Engineer: A tyrosine marks one end of this largely helical site on a DUF4406 domain-containing protein from Selenomonas.

The target is: MKRYYISHPFTGNEEANLADAERIRAELKASYPNICFMNPLGMFGDGGTTDYCTALADAMELLSCCEAIILCPGWERSIGCRAEKAYAIHKGIKITYLNEFNAETAKEKNDECGADKR

The starting minibinder is: DKEEREALIDLAKAFQAAVKYLAKIYPSPPVKELLKKIKEFLKAAEDSDESFDELFEKIKKAVEKFAKELKKKTSAEKRLLSLFERLFHFV

Co-folded model of the target and the binder:
């Protein structure tokens, strides 16, 4: 089973960001039941029970086990997401973006519906 | 190389955030000096034409000096040093 890492902003709006990351994970899983979508915010980003160094180190270990990273909207402004992208680059992990991932899904569904229907 | 330089800068910003966290919990002269050196590194990396290797050697030496100046490391300081190694071991 493939493992894809969800990179989502957290700091500054932790409860809302955790809820949004879990919504994204659940929607992706419904569309791709044979992919394991890893949400580090559900594992490490618990707003105050895990220190920053430990959370970041554990997130990088989890990412190193994934074959792709999915960068969620707002990643450009997030120190954590930018670091995860940078780490993925150095580890040779595939870089994807949620918007592009969704567009790829839409194309696959259109192809399955047949070319001449539209 | 430019993409790799940008990636190094982004990793260093994440490390800076970790050092700021440590400075908040365990303020000390070694932690404050490390934070100063990281700020200088990031400014040089964004503003100068120094090579990636030259810049990285400066931050590496700053971290080594920090580790050496600690007589007995707290758990947080040990985790910070481990984070540095994880983020930058491939450099």
């Amino acid at each position: 089973m493939k493992r894809y890492y969800i990179s989502h902003p957290f700091t500054g709006n932790e409860e809302a960001n955790l809820a949004d990351a879990e919504r994204i994970r659940a929607e992706l899983k419904a569309s791709y039941p044979n992919i394991c979508f890893m949400n580090p915010l559900g594992m490490f980003g618990d707003g105050g029970t895990t220190d920053y160094c430990t959370a970041l180190a554990d997130a990088m270990e989890l990412l190193s086990c994934c074959e792709a990273i999915i960068l969620c909207p707002g990643w450009e402004r997030s120190i954590g997401c930018r670091a995860e992208k940078a780490y993925a680059i150095h580890k040779g992990i595939k870089i994807t973006y949620l918007n592009e991932f969704n567009a790829e899904t839409a194309k696959e569904k259109n192809d399955e519906c047949g070319a001449d229907k539209r | 190389d430019k993409e790799e330089r940008e990636a190094l800068i982004d990793l260093a910003k994440a490390f800076q955030a970790a050092v700021k966290y440590l400075a908040k919990i365990y303020p000390s002269p070694p932690v404050k000096e490390l934070l100063k050196k990281i700020k200088e590194f990031l400014k040089a990396a964004e503003d100068s034409d120094e090579s990636f290797d030259e810049l990285f050697e400066k931050i590496k030496k700053a971290v080594e000096k920090f580790a050496k100046e600690l007589k007995k490391k707290t758990s947080a300081e040990k985790r910070l040093l481990s984070l540095f190694e994880r983020l930058f071991h491939f450099v």

Analyst: That tyrosine is the target's Tyr52, and the binder covers the site mainly with helices 1 and 4. All structures and binding changes here are computed predictions, not measurements. Each round mutates the template, the best binder so far.

Engineer: What comes of Glu3Tyr and Ala7Trp in helix 1, with Arg79His in helix 4?

Analyst: Predicted affinity is lower. Trp7 takes over Glu3's contact with target Ile89 but gives up Ala7's with target His90. His79 keeps the hydrogen bond to target Thr54 without arginine's salt bridge to Asp51. The starting design stays.

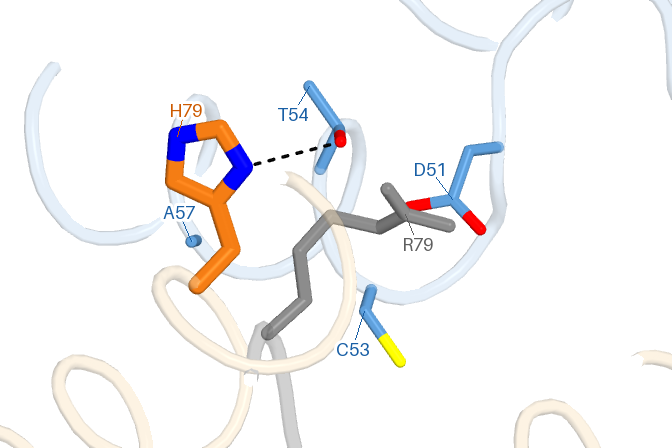
Arg79His beside target Asp51, Cys53 and Thr54, with the old side chain gray, the new one orange and target residues blue. Each close-up shows one of several predicted models, with close polar atoms joined by dashes; the text counts only contacts that most of the models share.

Engineer: And Asp10Glu and Tyr21Ala in helix 1, plus Arg79Ile?

Analyst: This variant is predicted to bind more weakly. Glu10 still pairs with target Arg82, though binder Glu6 stops doing so. Ala21 loses tyrosine's contact with target Asp51, and Ile79 exchanges polar bonds for packing against target Thr50 and Cys53.

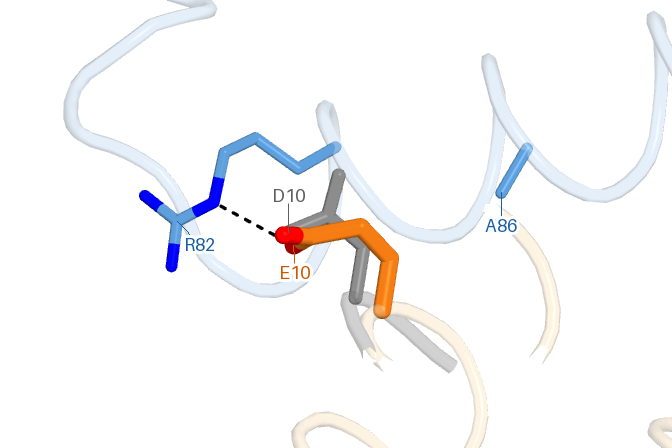
Asp10Glu with target Arg82 and Ala86.

Engineer: What about Leu11Val and Ala14Glu in helix 1, with Phe90Met in the terminal loop?

Analyst: They are predicted to be very damaging, and no reliable complex emerges. In the template, Leu11 lies against target Ala83, Ala86 and Tyr87, and Phe90 against target His90. Valine may be too short, while Glu14 would bring a charge near target Leu56 and Ile79.

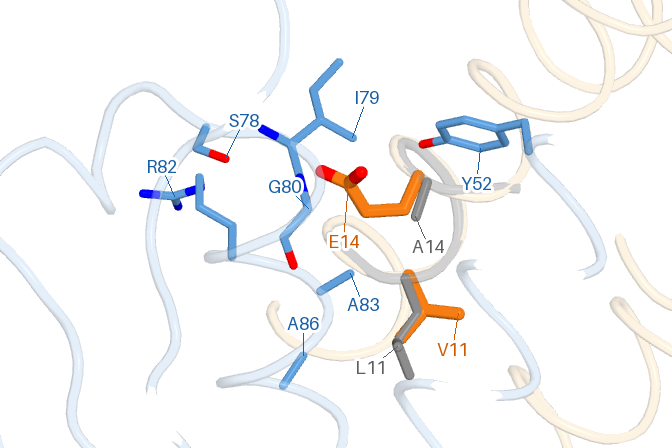
Ala14Glu and Leu11Val, laid onto the template's pose, near target Tyr52, Ile79, Ala83 and Ala86.

Engineer: How do Leu80Phe and Leu83Tyr fare in helix 4?

Analyst: Predicted affinity falls sharply. Phe80 presses on target Cys53, which leucine only grazed. Leu83 rested on target Leu56 and Ala57, whereas Tyr83 meets Ala57 and Glu61. The binder shifts and its Arg79 loses its polar bonds, suggesting the rings are too bulky together.

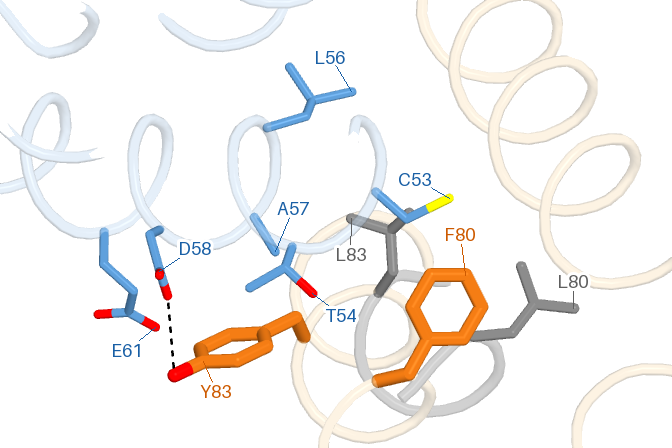
Leu83Tyr and Leu80Phe near target Cys53, Leu56, Ala57 and Glu61.

Engineer: Next are Leu11Ile, Arg79Tyr and Leu83Trp.

Analyst: The combination is predicted to weaken binding greatly. Ile11 holds only target Ala86, and Tyr79 replaces polar bonds with packing. Trp83 extends to target Met60, while binder Leu87 loses that residue, so tryptophan may merely displace a neighbor.

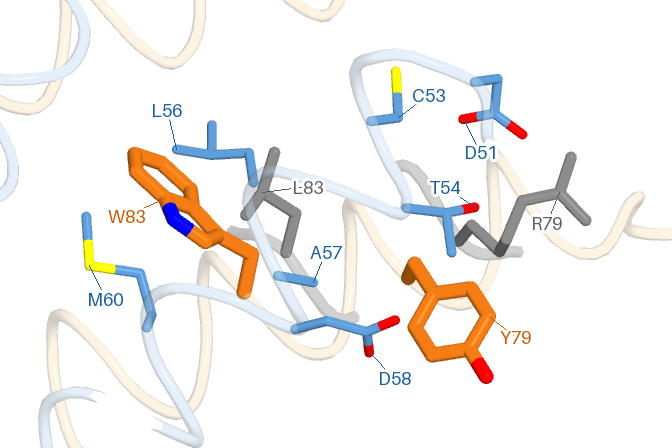
Leu83Trp and Arg79Tyr near target Thr54, Leu56, Ala57 and Met60.

Engineer: What do Glu4Ser and Asp10Trp do in helix 1?

Analyst: Binding is predicted to be much weaker. Ser4 loses a marginal contact with target His90. Trp10 touches target Arg82 but cannot pair with its charge, and binder Glu6's salt bridge goes too. Leaving that arginine without an acid is a plausible cost.

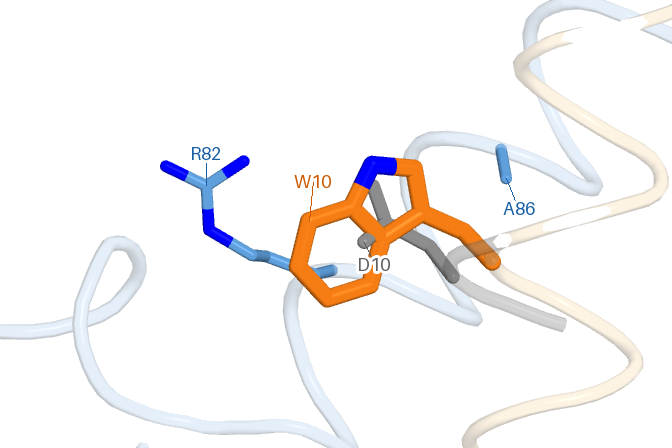
Asp10Trp with target Arg82 and Ala86.

Engineer: And Ala18Phe in helix 1, Arg86Val in helix 4, and Phe90His?

Analyst: Predicted affinity drops steeply, with no dependable pose. Ala18 sits against target Tyr52, where a ring may not fit. Valine cannot reproduce Arg86's salt bridge to target Glu61, and histidine is more polar than the phenylalanine it replaces.

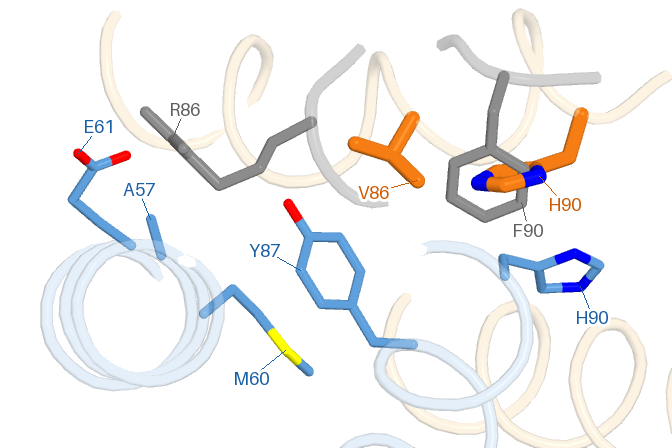
Arg86Val and Phe90His, laid onto the template's pose, near target Met60, Glu61 and His90.

Engineer: Suppose Ala18Tyr comes with Leu83Met.

Analyst: That pair is predicted to be severely damaging. The binder's placement is uncertain, so the new contacts cannot be read. Methionine resembles leucine, making crowding of target Tyr52 by Tyr18 my stronger suspicion.

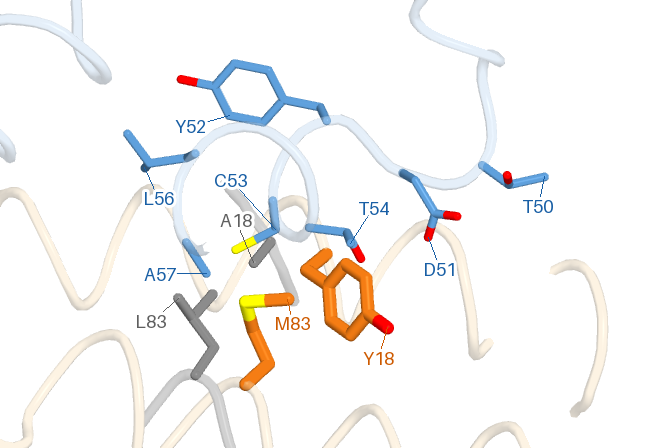
Leu83Met and Ala18Tyr near target Tyr52, Leu56 and Ala57.

Engineer: How about Lys13Gln and Tyr21Glu in helix 1, with Leu83Phe?

Analyst: The variant is predicted to bind far more weakly. Position 13 remains peripheral, and Phe83 adds target Met60 to leucine's partners. Glu21 loses contact with target Asp51, perhaps through charge repulsion, and binder Glu6 loses its salt bridge.

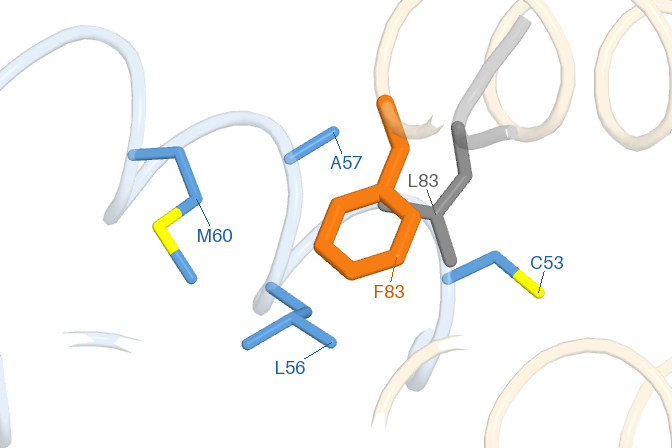
Leu83Phe with target Leu56, Ala57 and Met60.

Engineer: What follows from Ala14Leu and Leu83Ser?

Analyst: Predicted affinity is much lower. Leu14 fits against target Leu56 and Ala83, which alanine only brushed. Ser83 leaves the hydrophobic patch and hydrogen-bonds to target Thr54. The binder moves, and its Arg86 swaps target Glu61 for Asp58. The new contacts apparently do not repay those lost.

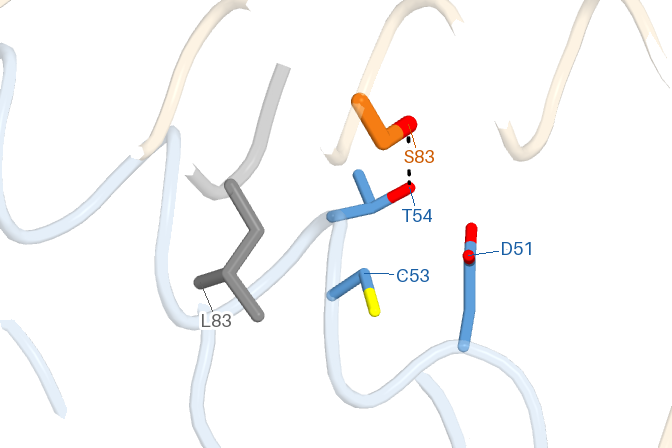
Leu83Ser, with the old binder laid onto the new pose, near target Asp51, Cys53 and Thr54.

Engineer: And Ala17Gln in helix 1 with Leu80Arg?

Analyst: They are predicted to weaken binding drastically, leaving no trustworthy pose. Ala17 touched target Tyr52, and Leu80 lay near target Cys53. A charge may suit that spot poorly, but the old contacts do not settle the cause.

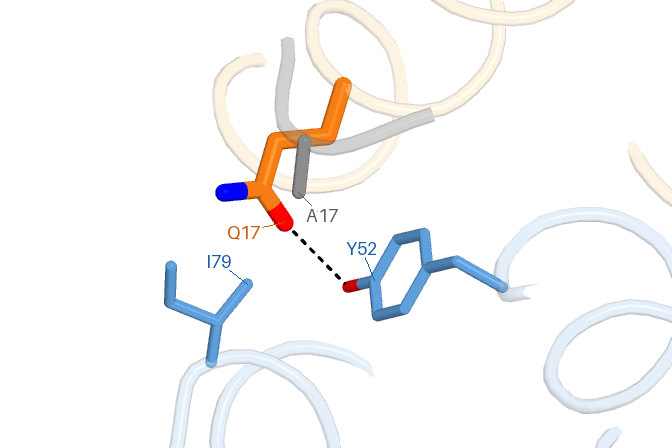
Ala17Gln with target Tyr52 and Ile79.

Engineer: What about Ala7Asp and Ala17Lys?

Analyst: This design is predicted to bind more tightly. Asp7 keeps alanine's contacts with target Ala86 and His90 and adds a hydrogen bond to the histidine. Lys17 lies along target Tyr52 and hydrogen-bonds to Thr11 in a target loop. Each preserves packing while adding a polar bond, which may outweigh the loss of binder Glu6's salt bridge. Neither earns the credit alone, and both enter the template.

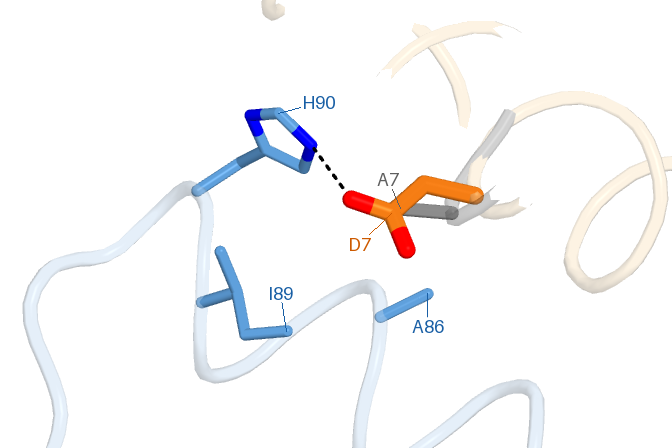
Ala7Asp with target Ala86, Ile89 and His90.

Engineer: How do Ala18Ile and Tyr21Phe fare with His89Gln in the terminal loop?

Analyst: Predicted affinity is far lower, and no convincing complex forms. Ala18 nestles against target Tyr52 and Cys53, where isoleucine may be too large. Phe21 removes a hydroxyl near target Asp51, and Gln89 replaces a ring touching target Tyr87 and Lys91.

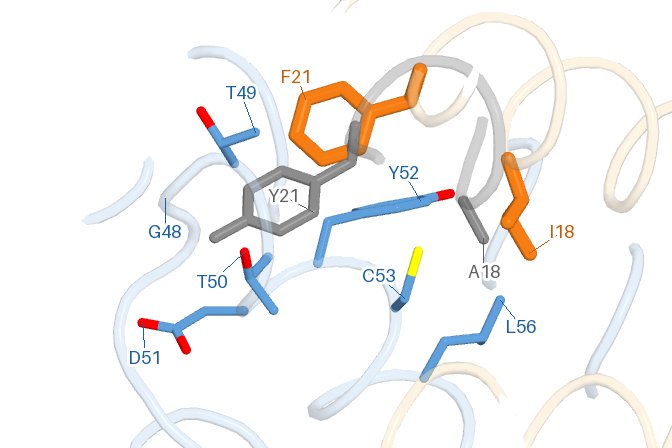
Tyr21Phe and Ala18Ile near target Thr50, Asp51, Tyr52 and Cys53.

Engineer: And Ala76Thr and Arg79Gly in helix 4, with His89Ala?

Analyst: Together they are predicted to strengthen binding. Ala76 had no stable partner, but Thr76 hydrogen-bonds to target Asp51 and touches Cys53. Gly79 surrenders arginine's polar bonds, and Ala89 loses histidine's contacts. Threonine may take over the job of engaging Asp51, though its contribution is not isolated. All three are carried forward.

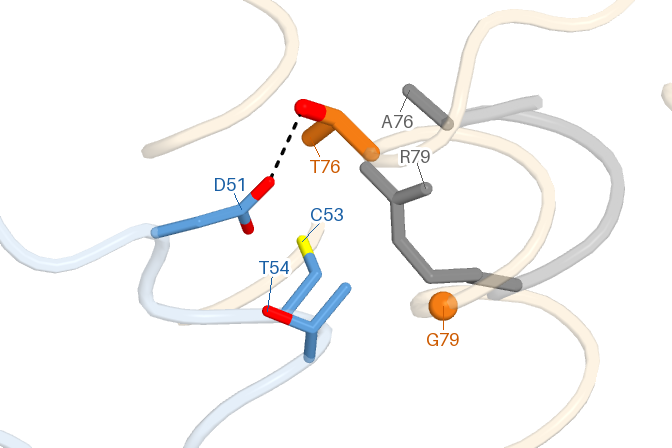
Arg79Gly and Ala76Thr with target Asp51, Cys53 and Thr54.

Engineer: What happens with Leu11Ala and Arg86Phe?

Analyst: They are predicted to be highly damaging, with no credible pose. Alanine probably cannot span target Ala83, Ala86 and Tyr87 as leucine does. Phenylalanine has no charge to offer target Glu61.

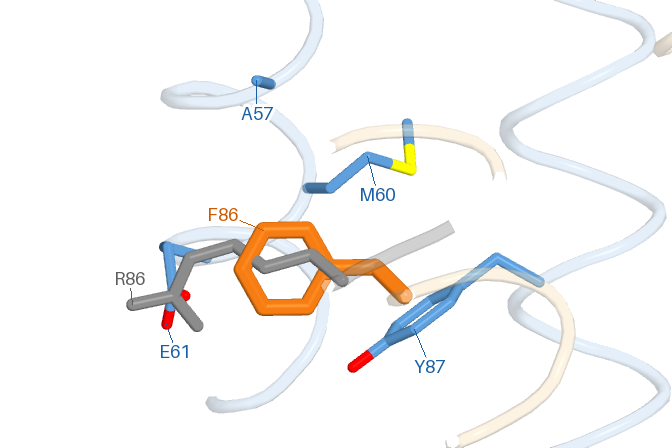
Arg86Phe near target Met60, Glu61 and Tyr87.

Engineer: And Lys17Glu, Leu80His and Phe90Gly?

Analyst: Binding is predicted to weaken markedly, and the pose is unresolved. Lys17 reached target Thr11, Tyr52 and Ile79, which a shorter acid may not manage. His80 puts a polar ring by target Cys53, and Gly90 leaves no side chain for target His90.

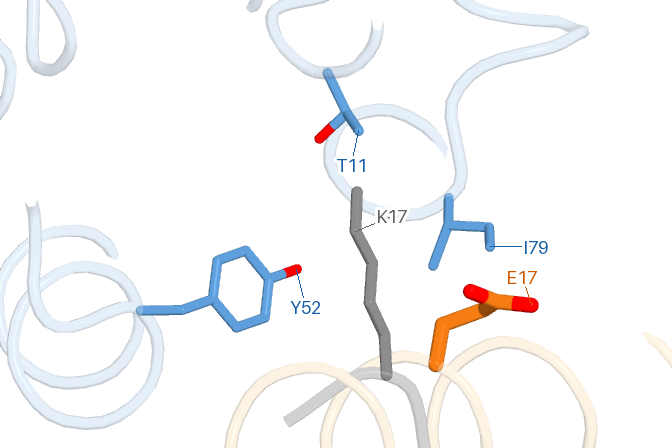
Lys17Glu, laid onto the template's pose, near target Thr11, Tyr52 and Ile79.

Engineer: What of Arg86Leu and Phe90Ile?

Analyst: Predicted affinity is substantially lower. Leu86 still touches target Met60 and Glu61 but forms no salt bridge. Ile90 loses target His90, as do binder Glu4 and Asp7. The phenylalanine may help hold that end together, and packing alone may not replace arginine's charge.

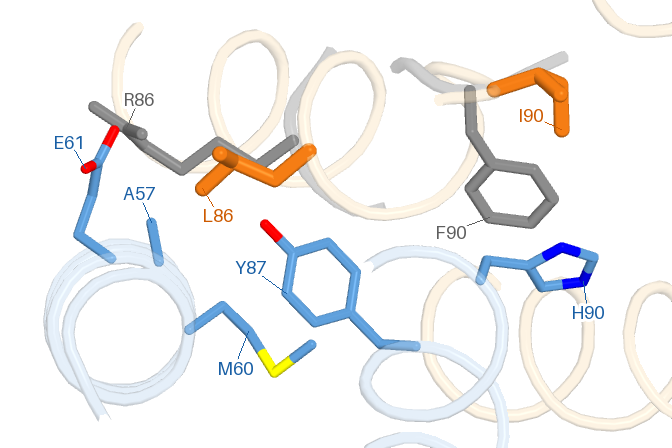
Arg86Leu and Phe90Ile near target Met60, Glu61 and His90.

Engineer: Which design comes out best overall?

Analyst: The template carrying Ala7Asp, Ala17Lys, Ala76Thr, Arg79Gly and His89Ala. It is predicted to bind far more tightly than the start, with a confidently modelled interface.

Its sequence is: DKEEREDLIDLAKAFQKAVKYLAKIYPSPPVKELLKKIKEFLKAAEDSDESFDELFEKIKKAVEKFAKELKKKTSTEKGLLSLFERLFAFV

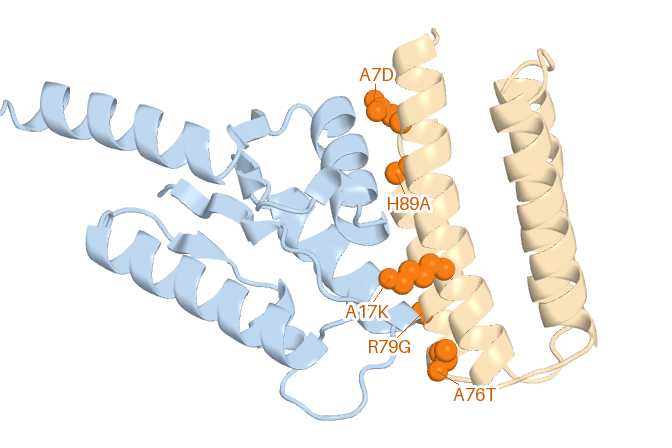
The final complex, with the target pale blue, the binder pale orange and side chains that differ from the start as orange spheres.

Engineer: So what does this target want from a binder?

Analyst: The predictions favor a hydrophobic center with well-matched polar partners around it, although grouped mutations make each preference an inference. Binder leucines form the center: Leu11 against target Ala83, Ala86 and Tyr87, Leu80 against Cys53, Leu83 against Leu56 and Ala57, and Leu87 against Met60.

Around it, they favor an acid at binder position 10 for target Arg82 and arginine at 86 for target Glu61. Binder Asp7 and Phe90 meet target His90. At the other end, binder Lys17, Ala18 and Tyr21 gather around target Tyr52, with Lys17 hydrogen-bonding to target Thr11 and Tyr21 to the backbone of target Thr50. With binder Thr76 engaging target Asp51, position 79 can be glycine.

The predictions argue against enlarging binder Ala18, shortening Leu11, putting aromatic rings at 83, removing the charges at 10 and 86, or giving up the rings of Tyr21 and Phe90.